# Binding a nanobody to a CdiA-CT RNase A domain

The site posed a mixed chemical problem: its strands presented valines and leucines beside acidic side chains, with polar loops nearby. A binder had to cover greasy surface without stranding the neighbouring polar groups away from water. The target was a bacterial CdiA-CT RNase A domain-containing protein from Acidobacteriota.

Target sequence: MRLLRRFTLFATLALMLASCSAPPEQRTSPTPLTRESATLRDLSQDEAAGGHTLRKHVGRTDDDLRQRLARERNISAASTYTDRPTAEQAVGAALQQDRSQITAWLNRSGGHPNLVLDYHAPQPVGRTLRRGASTPEPCNQATIVLKYDGASDYHVLTSYPECR

Starting nanobody: QVQLVESVGGLVQPGDSLRLSCAASGPTFRKYNMAWFRQVPGKEREFVSHISTRGSTEYADSVEGRFTISRDSAKRTVYLQMNTLAPEDTAAYYCAAQYSWVLDIYGAEVYVSWGQGTLVTVSS

Modelled complex:
């Protein structure tokens, strides 16, 4: 009695597709592009949501900082990022560095007070004029303040250099 | 994250005193600077007083000499003693916490925890 042969072909075909190696974890080397571009934060969208980094803390002159201290009696310092690319780089880096803290904050139950991040850059990102000082000092640190917008969304409410 | 609960405020007459307390729960109370803010409806929150982790104090000009902030680390509590109350002191009072490394003490934006607020009414 000859029986039955001929239906083994289907199983072999499926296995051949699984033979690829798992390649190593990817070492993709650097995507071609600049990593700074990939981490930049578009602060104009934060400004549209109610933030004020660009208009208060980017590219301000020393006279702007002095006038701000004269006008706003309730602040201890006035500060500015050197320029918009520097601010967007610092904020983007801070958001990437603190991603898990931000995710935990977005997912907490209860209210969402502002989240305050501390960023340390390898070189100065701007300068701070303290009340009572005659000249601004260059700063490597920055403060980033996030405001919750509901539905696991947020914006950068403000960010500025701070010397600590 | 520290959680903050203010004591009951009250209705008082001009010249009266009232003491607010703010109980902190959660770890690390001694790592926070503490502050009181107040808010009149339709206005932004206004800085009232601040106490650092080392006990250094600051006051808004409108309350200096009348209000005293203090903290008790063993009880995890911050206090606001309010003397010589005037109708202008009528507001919701909020306890707030910030990290001790933050240099700006006046901006509400840099505070990471808030109580729910307690109403103080000074009759006019």
């Amino acid at each position: 009695m000859r029986l039955l042969r001929r239906f083994t072909l289907f199983a072999t075909l499926a296995l051949m597709l699984a033979s690829c190696s798992a390649p190593p974890e990817q070492r993709t080397s650097p995507t071609p592009l600049t990593r700074e571009s990939a981490t930049l934060r578009d602060l104009s969208q934060d400004e549209a949501a109610g933030g004020h980094t660009l208009r208060k803390h980017v590219g301000r002159t020393d006279d702007d900082l002095r006038q701000r201290l004269a006008r706003e009696r309730n602040i201890s310092a006035a500060s500015t990022y050197t320029d918009r690319p520097t601010a967007e780089q610092a904020v983007g880096a801070a958001l990437q560095q603190d991603r898990s803290q931000i995710t935990a904050w977005l997912n907490r139950s209860g209210g969402h007070p502002n989240l305050v991040l501390d960023y340390h850059a390898p070189q100065p990102v701007g300068r701070t004029l303290r009340r009572g000082a005659s000249t601004p000092e260059p700063c490597n640190q920055a403060t980033i303040v996030l405001k919750y917008d509901g539905a696991s969304d947020y914006h950068v409410l403000t960010s500025y250099p701070e010397c600590r | 994250q520290v959680q903050l609960v203010e004591s009951v405020g009250g209705l008082v007459q001009p010249g009266d005193s009232l003491r607010l307390s703010c109980a902190a729960s959660g770890p690390t109370f001694r790592k926070y600077n503490m502050a009181w803010f107040r808010q009149v409806p339709g206005k932004e929150r206004e800085f009232v007083s601040h106490i650092s982790t080392r006990g250094s104090t600051e006051y808004a000009d409108s309350v200096e000499g009348r209000f005293t902030i203090s903290r008790d680390s063993a009880k995890r509590t911050v206090y606001l003693q309010m003397n010589t109350l005037a109708p202008e002191d009528t507001a919701a009072y909020y306890c707030a916490a910030q990290y001790s490394w933050v240099l700006d003490i006046y901006g509400a934006e840099v505070y990471v925890s808030w109580g729910q607020g307690t109403l103080v009414t000074v009759s006019s």

All structures and binding outcomes came from computation, not experiment. Residues were numbered sequentially along each chain, without an antibody scheme. Each mutant was built on and compared with the template, meaning the best design so far, and only edits that improved it were kept.

## CDR3 against the strands and loops

The first mutant combined W101D and E109L. The binder's Trp101 had rested against target Leu117, Asp118 and Arg164, while its Glu109 had contacted target Leu157 and made a backbone hydrogen bond to Asn114. The pair yielded a binder predicted to grip far less firmly. No reliable pose emerged. Replacing an indole with a carboxylate near target Asp118 plausibly cost packing and added repulsion, though either edit could have been responsible.

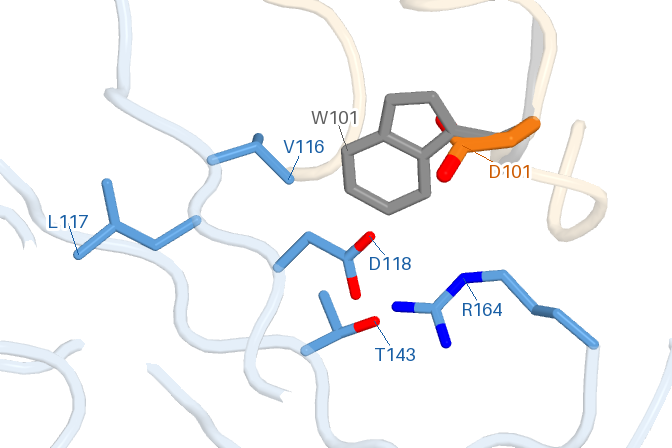
W101D overlaid on the template's pose, with the old side chain gray, the new one orange, and target residues including Leu117, Asp118 and Arg164 blue. Here and below, any dashes link polar atoms that lie close in one sampled model; the description keeps to bonds found in a majority of the models.

L103W came with S113W. Binder Leu103 had lain against target Glu162 and hydrogen-bonded to it through the backbone, and binder Ser113 had grazed target Pro113. Together the edits greatly weakened the modelled interaction. The binder's placement became uncertain, perhaps because one or both indoles were too bulky.

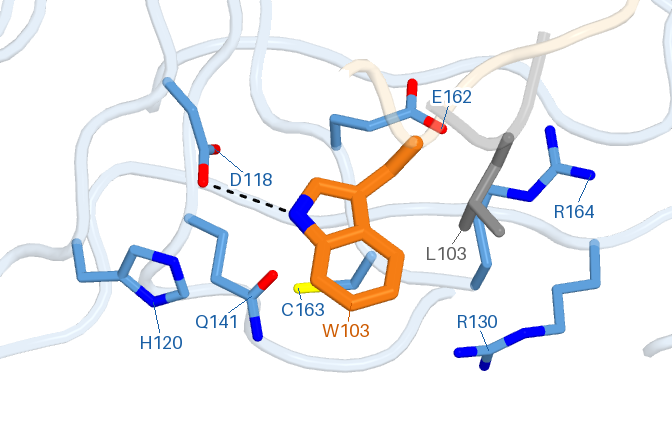
L103W with target Asp118, Arg130, Glu162 and Arg164.

W101D was next paired with Y106V, removing the rings that had met target Leu117, Asp118 and Arg164 and the target loop Asn74 to Ser76, respectively. With these installed, the nanobody was predicted to be a far inferior binder. It had no dependable pose, possibly through loss of aromatic surface.

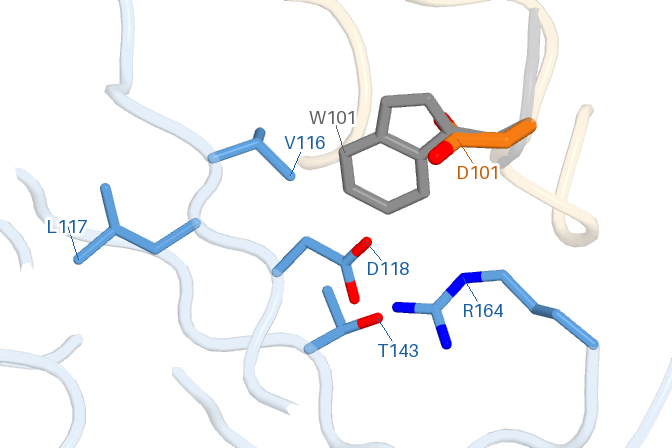
W101D on the template's pose, near target Val116, Leu117 and Asp118.

Another mutant joined W101D to Y106Q, removing the same rings but offering the target's Asn74 loop an amide. After these edits, the computed affinity was much lower. New contacts could not be assigned. The recurring W101D was a natural suspect, but it was never tested alone.

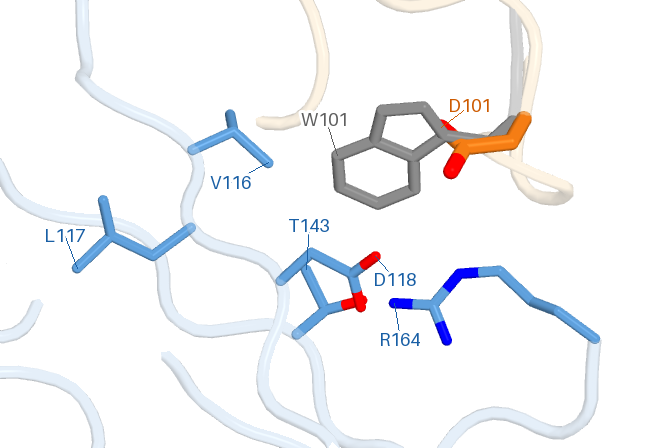
W101D superimposed on the template's pose beside target Asp118, Thr143 and Arg164.

L103F changed only the binder leucine that had sat against target Glu162. For this mutant, predicted affinity declined steeply, and no convincing complex formed. Phenylalanine offered the same backbone for hydrogen bonding, so its larger, flatter side chain was the likely difficulty.

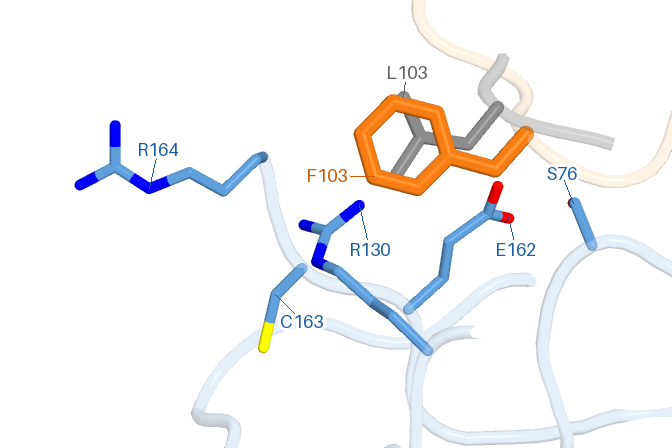
L103F with target Ser76, Glu162 and Arg164.

Y111R replaced a binder tyrosine that had only brushed target Asn114. It gave a binder expected to hold the target far less firmly. The pose was unresolved, and so faint a contact hardly explained the loss. The ring may instead have supported the fold of CDR3.

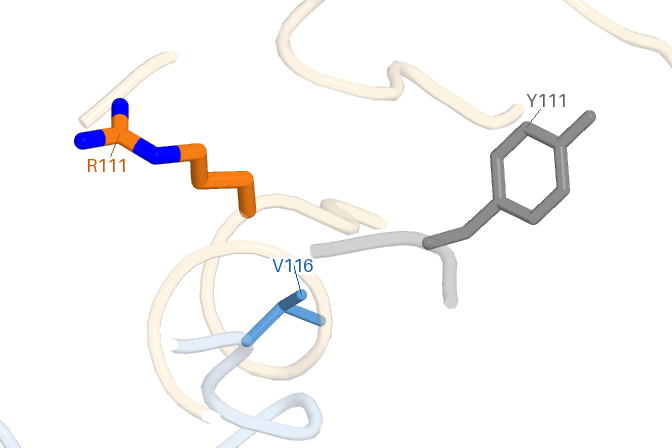
Y111R placed on the template's pose near target Val116.

## CDR2 and the margins of CDR3

R54K in CDR2 and G107S in CDR3 altered binder residues with no persistent target contact. The pair strengthened the predicted interaction, and both edits entered the template. Neither Lys54 nor Ser107 engaged the target steadily, so their contacts did not explain the gain. Serine might have restrained the loop, but the edits were not separated.

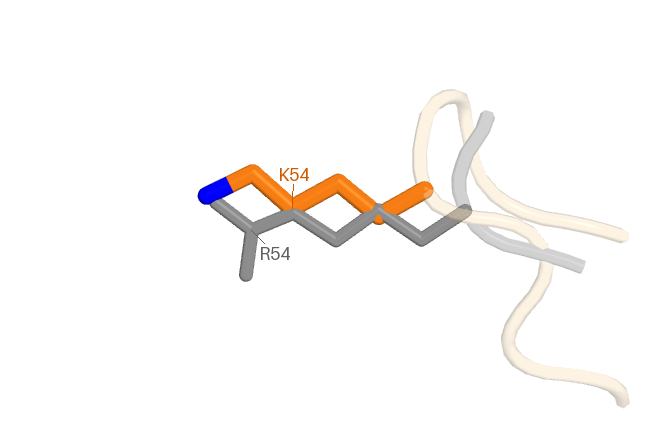
R54K, with no target residue near enough to draw.

V102D put a charge where the binder's valine had lightly touched target Val116 and Glu162. With it installed, the nanobody was a much poorer binder in the prediction. No trustworthy pose remained. A carboxylate probably suited neither the hydrophobic neighbour nor the acidic one.

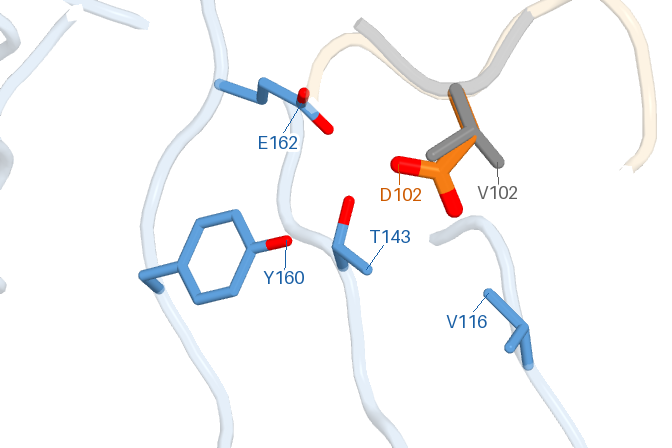
V102D on the template's pose among target Val116, Thr143, Tyr160 and Glu162.

Y99V accompanied S113K. Binder Tyr99 had skimmed target Gln101 and Val116, and binder Ser113 had just reached target Pro113. After the edits, modelled affinity was far lower, with no well-defined pose. Those marginal contacts left the cause open, although lost aromatic cover or the added charge could have contributed.

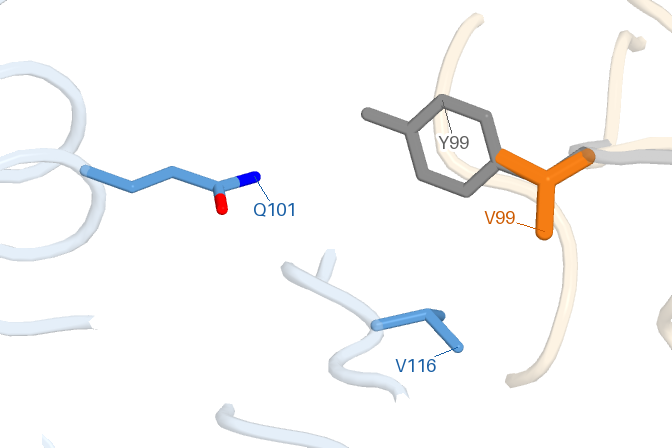
Y99V overlaid on the template's pose with target Gln101 and Val116.

## The surface around target Val116

W101D and L103D introduced acids close together. In this template, binder Trp101 had covered target Val116, Leu117, Asp118 and Arg164, while binder Leu103 had met target Glu162 and Arg164, with its backbone bond to the former. Predicted affinity fell sharply, and the binder could not be placed reliably. Both aspartates likely sacrificed packing while facing like charges.

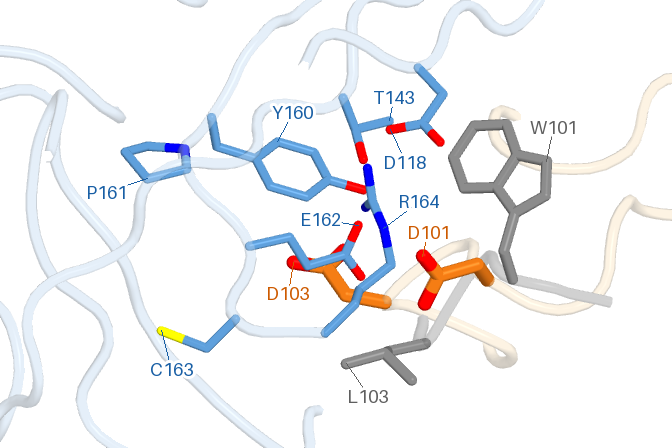
W101D and L103D on the template's pose near target Asp118, Glu162 and Arg164.

E109P was combined with V112A. Binder Glu109 had hydrogen-bonded to target His52, bonded through its backbone to Asn114 and leaned on Leu157. Binder Val112 had pressed against target Val116. The edits produced a far looser computed grip and no credible pose. Proline lacked both the carboxylate and a backbone NH, and alanine offered less hydrophobic surface, so either could have hurt.

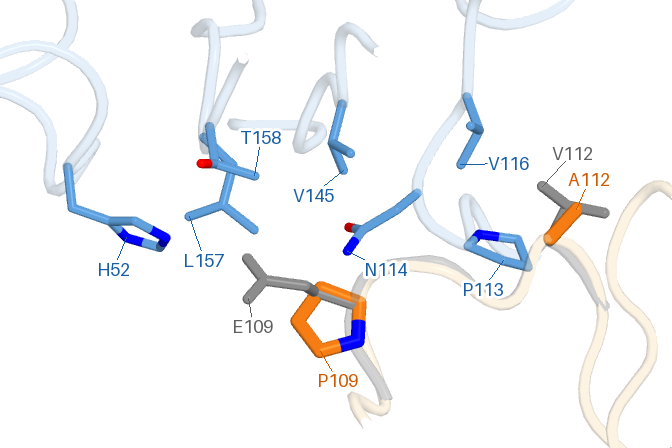
E109P and V112A on the template's pose with target His52, Asn114, Val116 and Leu157.

E109V and V110F replaced that same glutamate and a binder valine in glancing contact with target Val116, Val145 and Tyr160. Their predicted effect was a much weaker interaction. The binding geometry was undetermined. Valine could not have reproduced the side-chain bond to target His52, and phenylalanine may have crowded the strands.

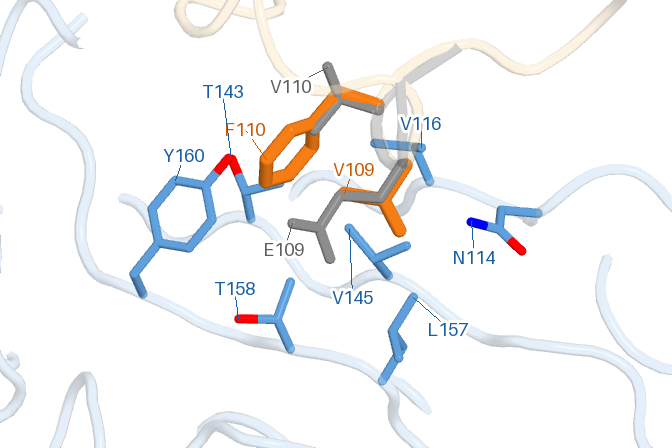
E109V and V110F on the template's pose beside target Val145, Leu157 and Tyr160.

V112P and S113N changed the binder's packing against target Val116 and its slight contact with target Pro113. With both in place, the binder was expected to be far inferior. No firm pose was found. Proline might have distorted the end of CDR3, though the asparagine's share was unknown.

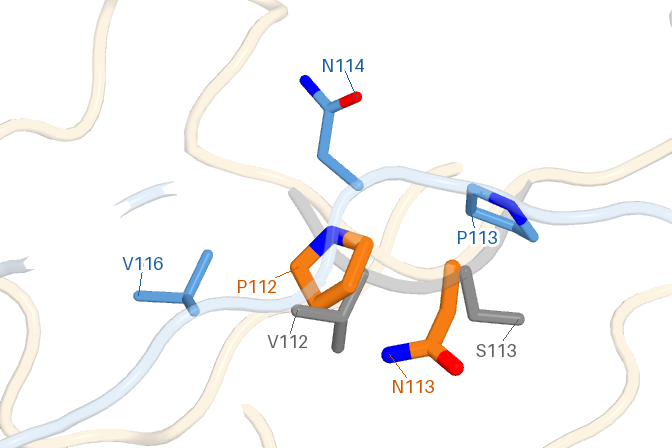
V112P and S113N on the template's pose near target Pro113, Asn114 and Val116.

W101K was tried with V110F, replacing the indole over target Val116 to Asp118 and Arg164, and the valine near target Val145 and Tyr160. Afterwards, predicted affinity was much lower and the pose uncertain. Mutants with either charge at binder position 101 had now fared badly, consistent with a need for the ring, although each carried another edit.

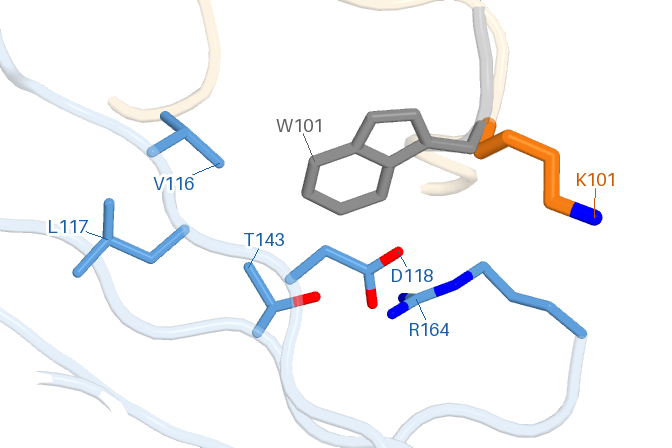
W101K overlaid on the template's pose with target Leu117, Asp118 and Arg164.

## CDR2 and the region near target Glu162

E58N neutralized a CDR2 glutamate that had made no lasting target contact. For this mutant, computed affinity improved, and the edit joined the template. Binder Asn58 made no lasting contact either, leaving the gain without a direct structural explanation. A longer-range electrostatic effect was one possibility.

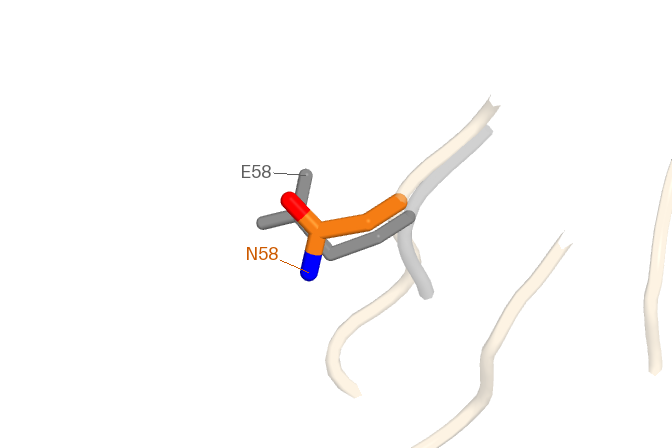
E58N, with no target residue within drawing distance.

D104Q came with Y106W. Binder Asp104 had grazed target Tyr160 and Glu162, and binder Tyr106 had rested on target Asn74 and Ile75. The pair yielded a binder predicted to grip more firmly, which became the template. Gln104 lightly touched target Arg68, Tyr160 and Glu162, while Trp106 only brushed the tyrosine's former partners. Relief of repulsion from target Glu162 therefore seemed a plausible reason, but neither edit could be credited alone.

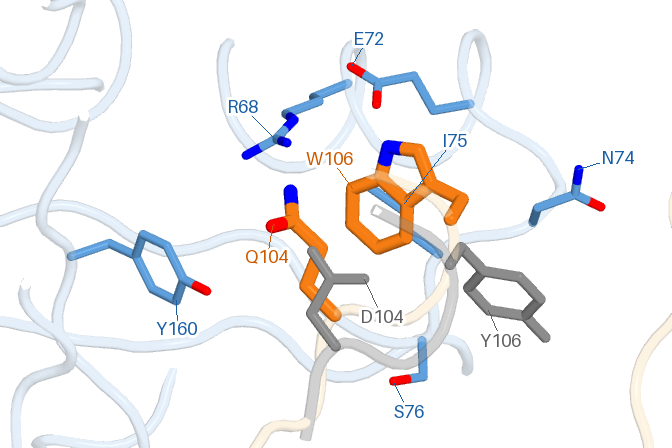
D104Q and Y106W with target Arg68, Asn74, Ile75 and Tyr160.

L103H replaced the binder leucine that had packed against target Glu162 and bonded to it through the backbone. The edit weakened the modelled interaction and was not kept. His103 preserved both contacts and added hydrogen bonds from its backbone to target Ser76 and from its side chain to the backbone of target Cys163. Binder Gln104 also gained one to the backbone of target Ala77. The contacts thus did not explain the decline, though the new bonds may not have repaid the cost of stripping water from a polar ring.

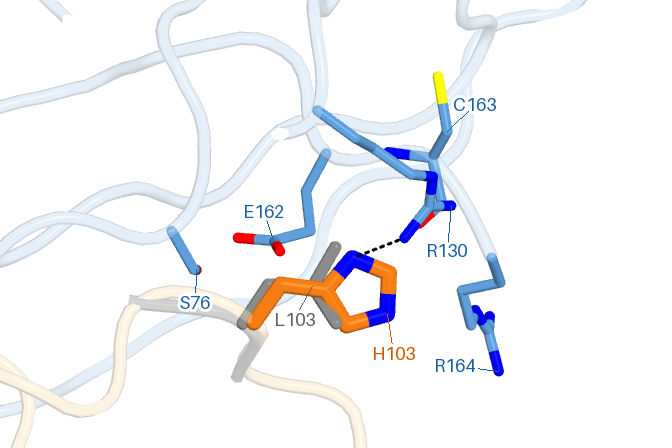
L103H with target Ser76, Glu162, Cys163 and Arg164.

## The whole interface

The best design carried R54K, E58N, D104Q, Y106W and G107S, and was predicted to bind far better than the starting nanobody.

Final sequence: QVQLVESVGGLVQPGDSLRLSCAASGPTFRKYNMAWFRQVPGKEREFVSHISTKGSTNYADSVEGRFTISRDSAKRTVYLQMNTLAPEDTAAYYCAAQYSWVLQIWSAEVYVSWGQGTLVTVSS

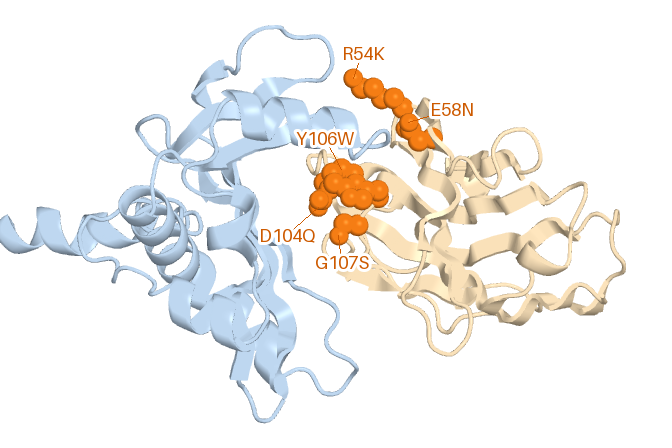
The final complex, with the target pale blue, the binder pale orange and side chains differing from the start as orange spheres.

CDR3 carried the confidently modelled interface. Its Tyr99, Trp101 and Val112 gathered on target Val116, with the indole extending over target Leu117, Asp118 and Arg164. Binder Leu103 held target Glu162 through packing and a backbone hydrogen bond, while binder Glu109 bonded to target His52 and Asn114 and lay against Leu157.

The predictions favored keeping aromatics at binder positions 99, 101 and 111, leucine at 103, glutamate at 109, and valines at 102 and 112, although only 102, 103 and 111 were tested singly. They disfavored rings at 103, aspartate at 102 and arginine at 111, along with mutants carrying a charge at 101, proline at 109 or 112, or larger residues at 110 or 113. The favored designs left the central contacts intact and changed peripheral positions, including swapping acids for neutral amides at 58 and, together with Y106W, at 104.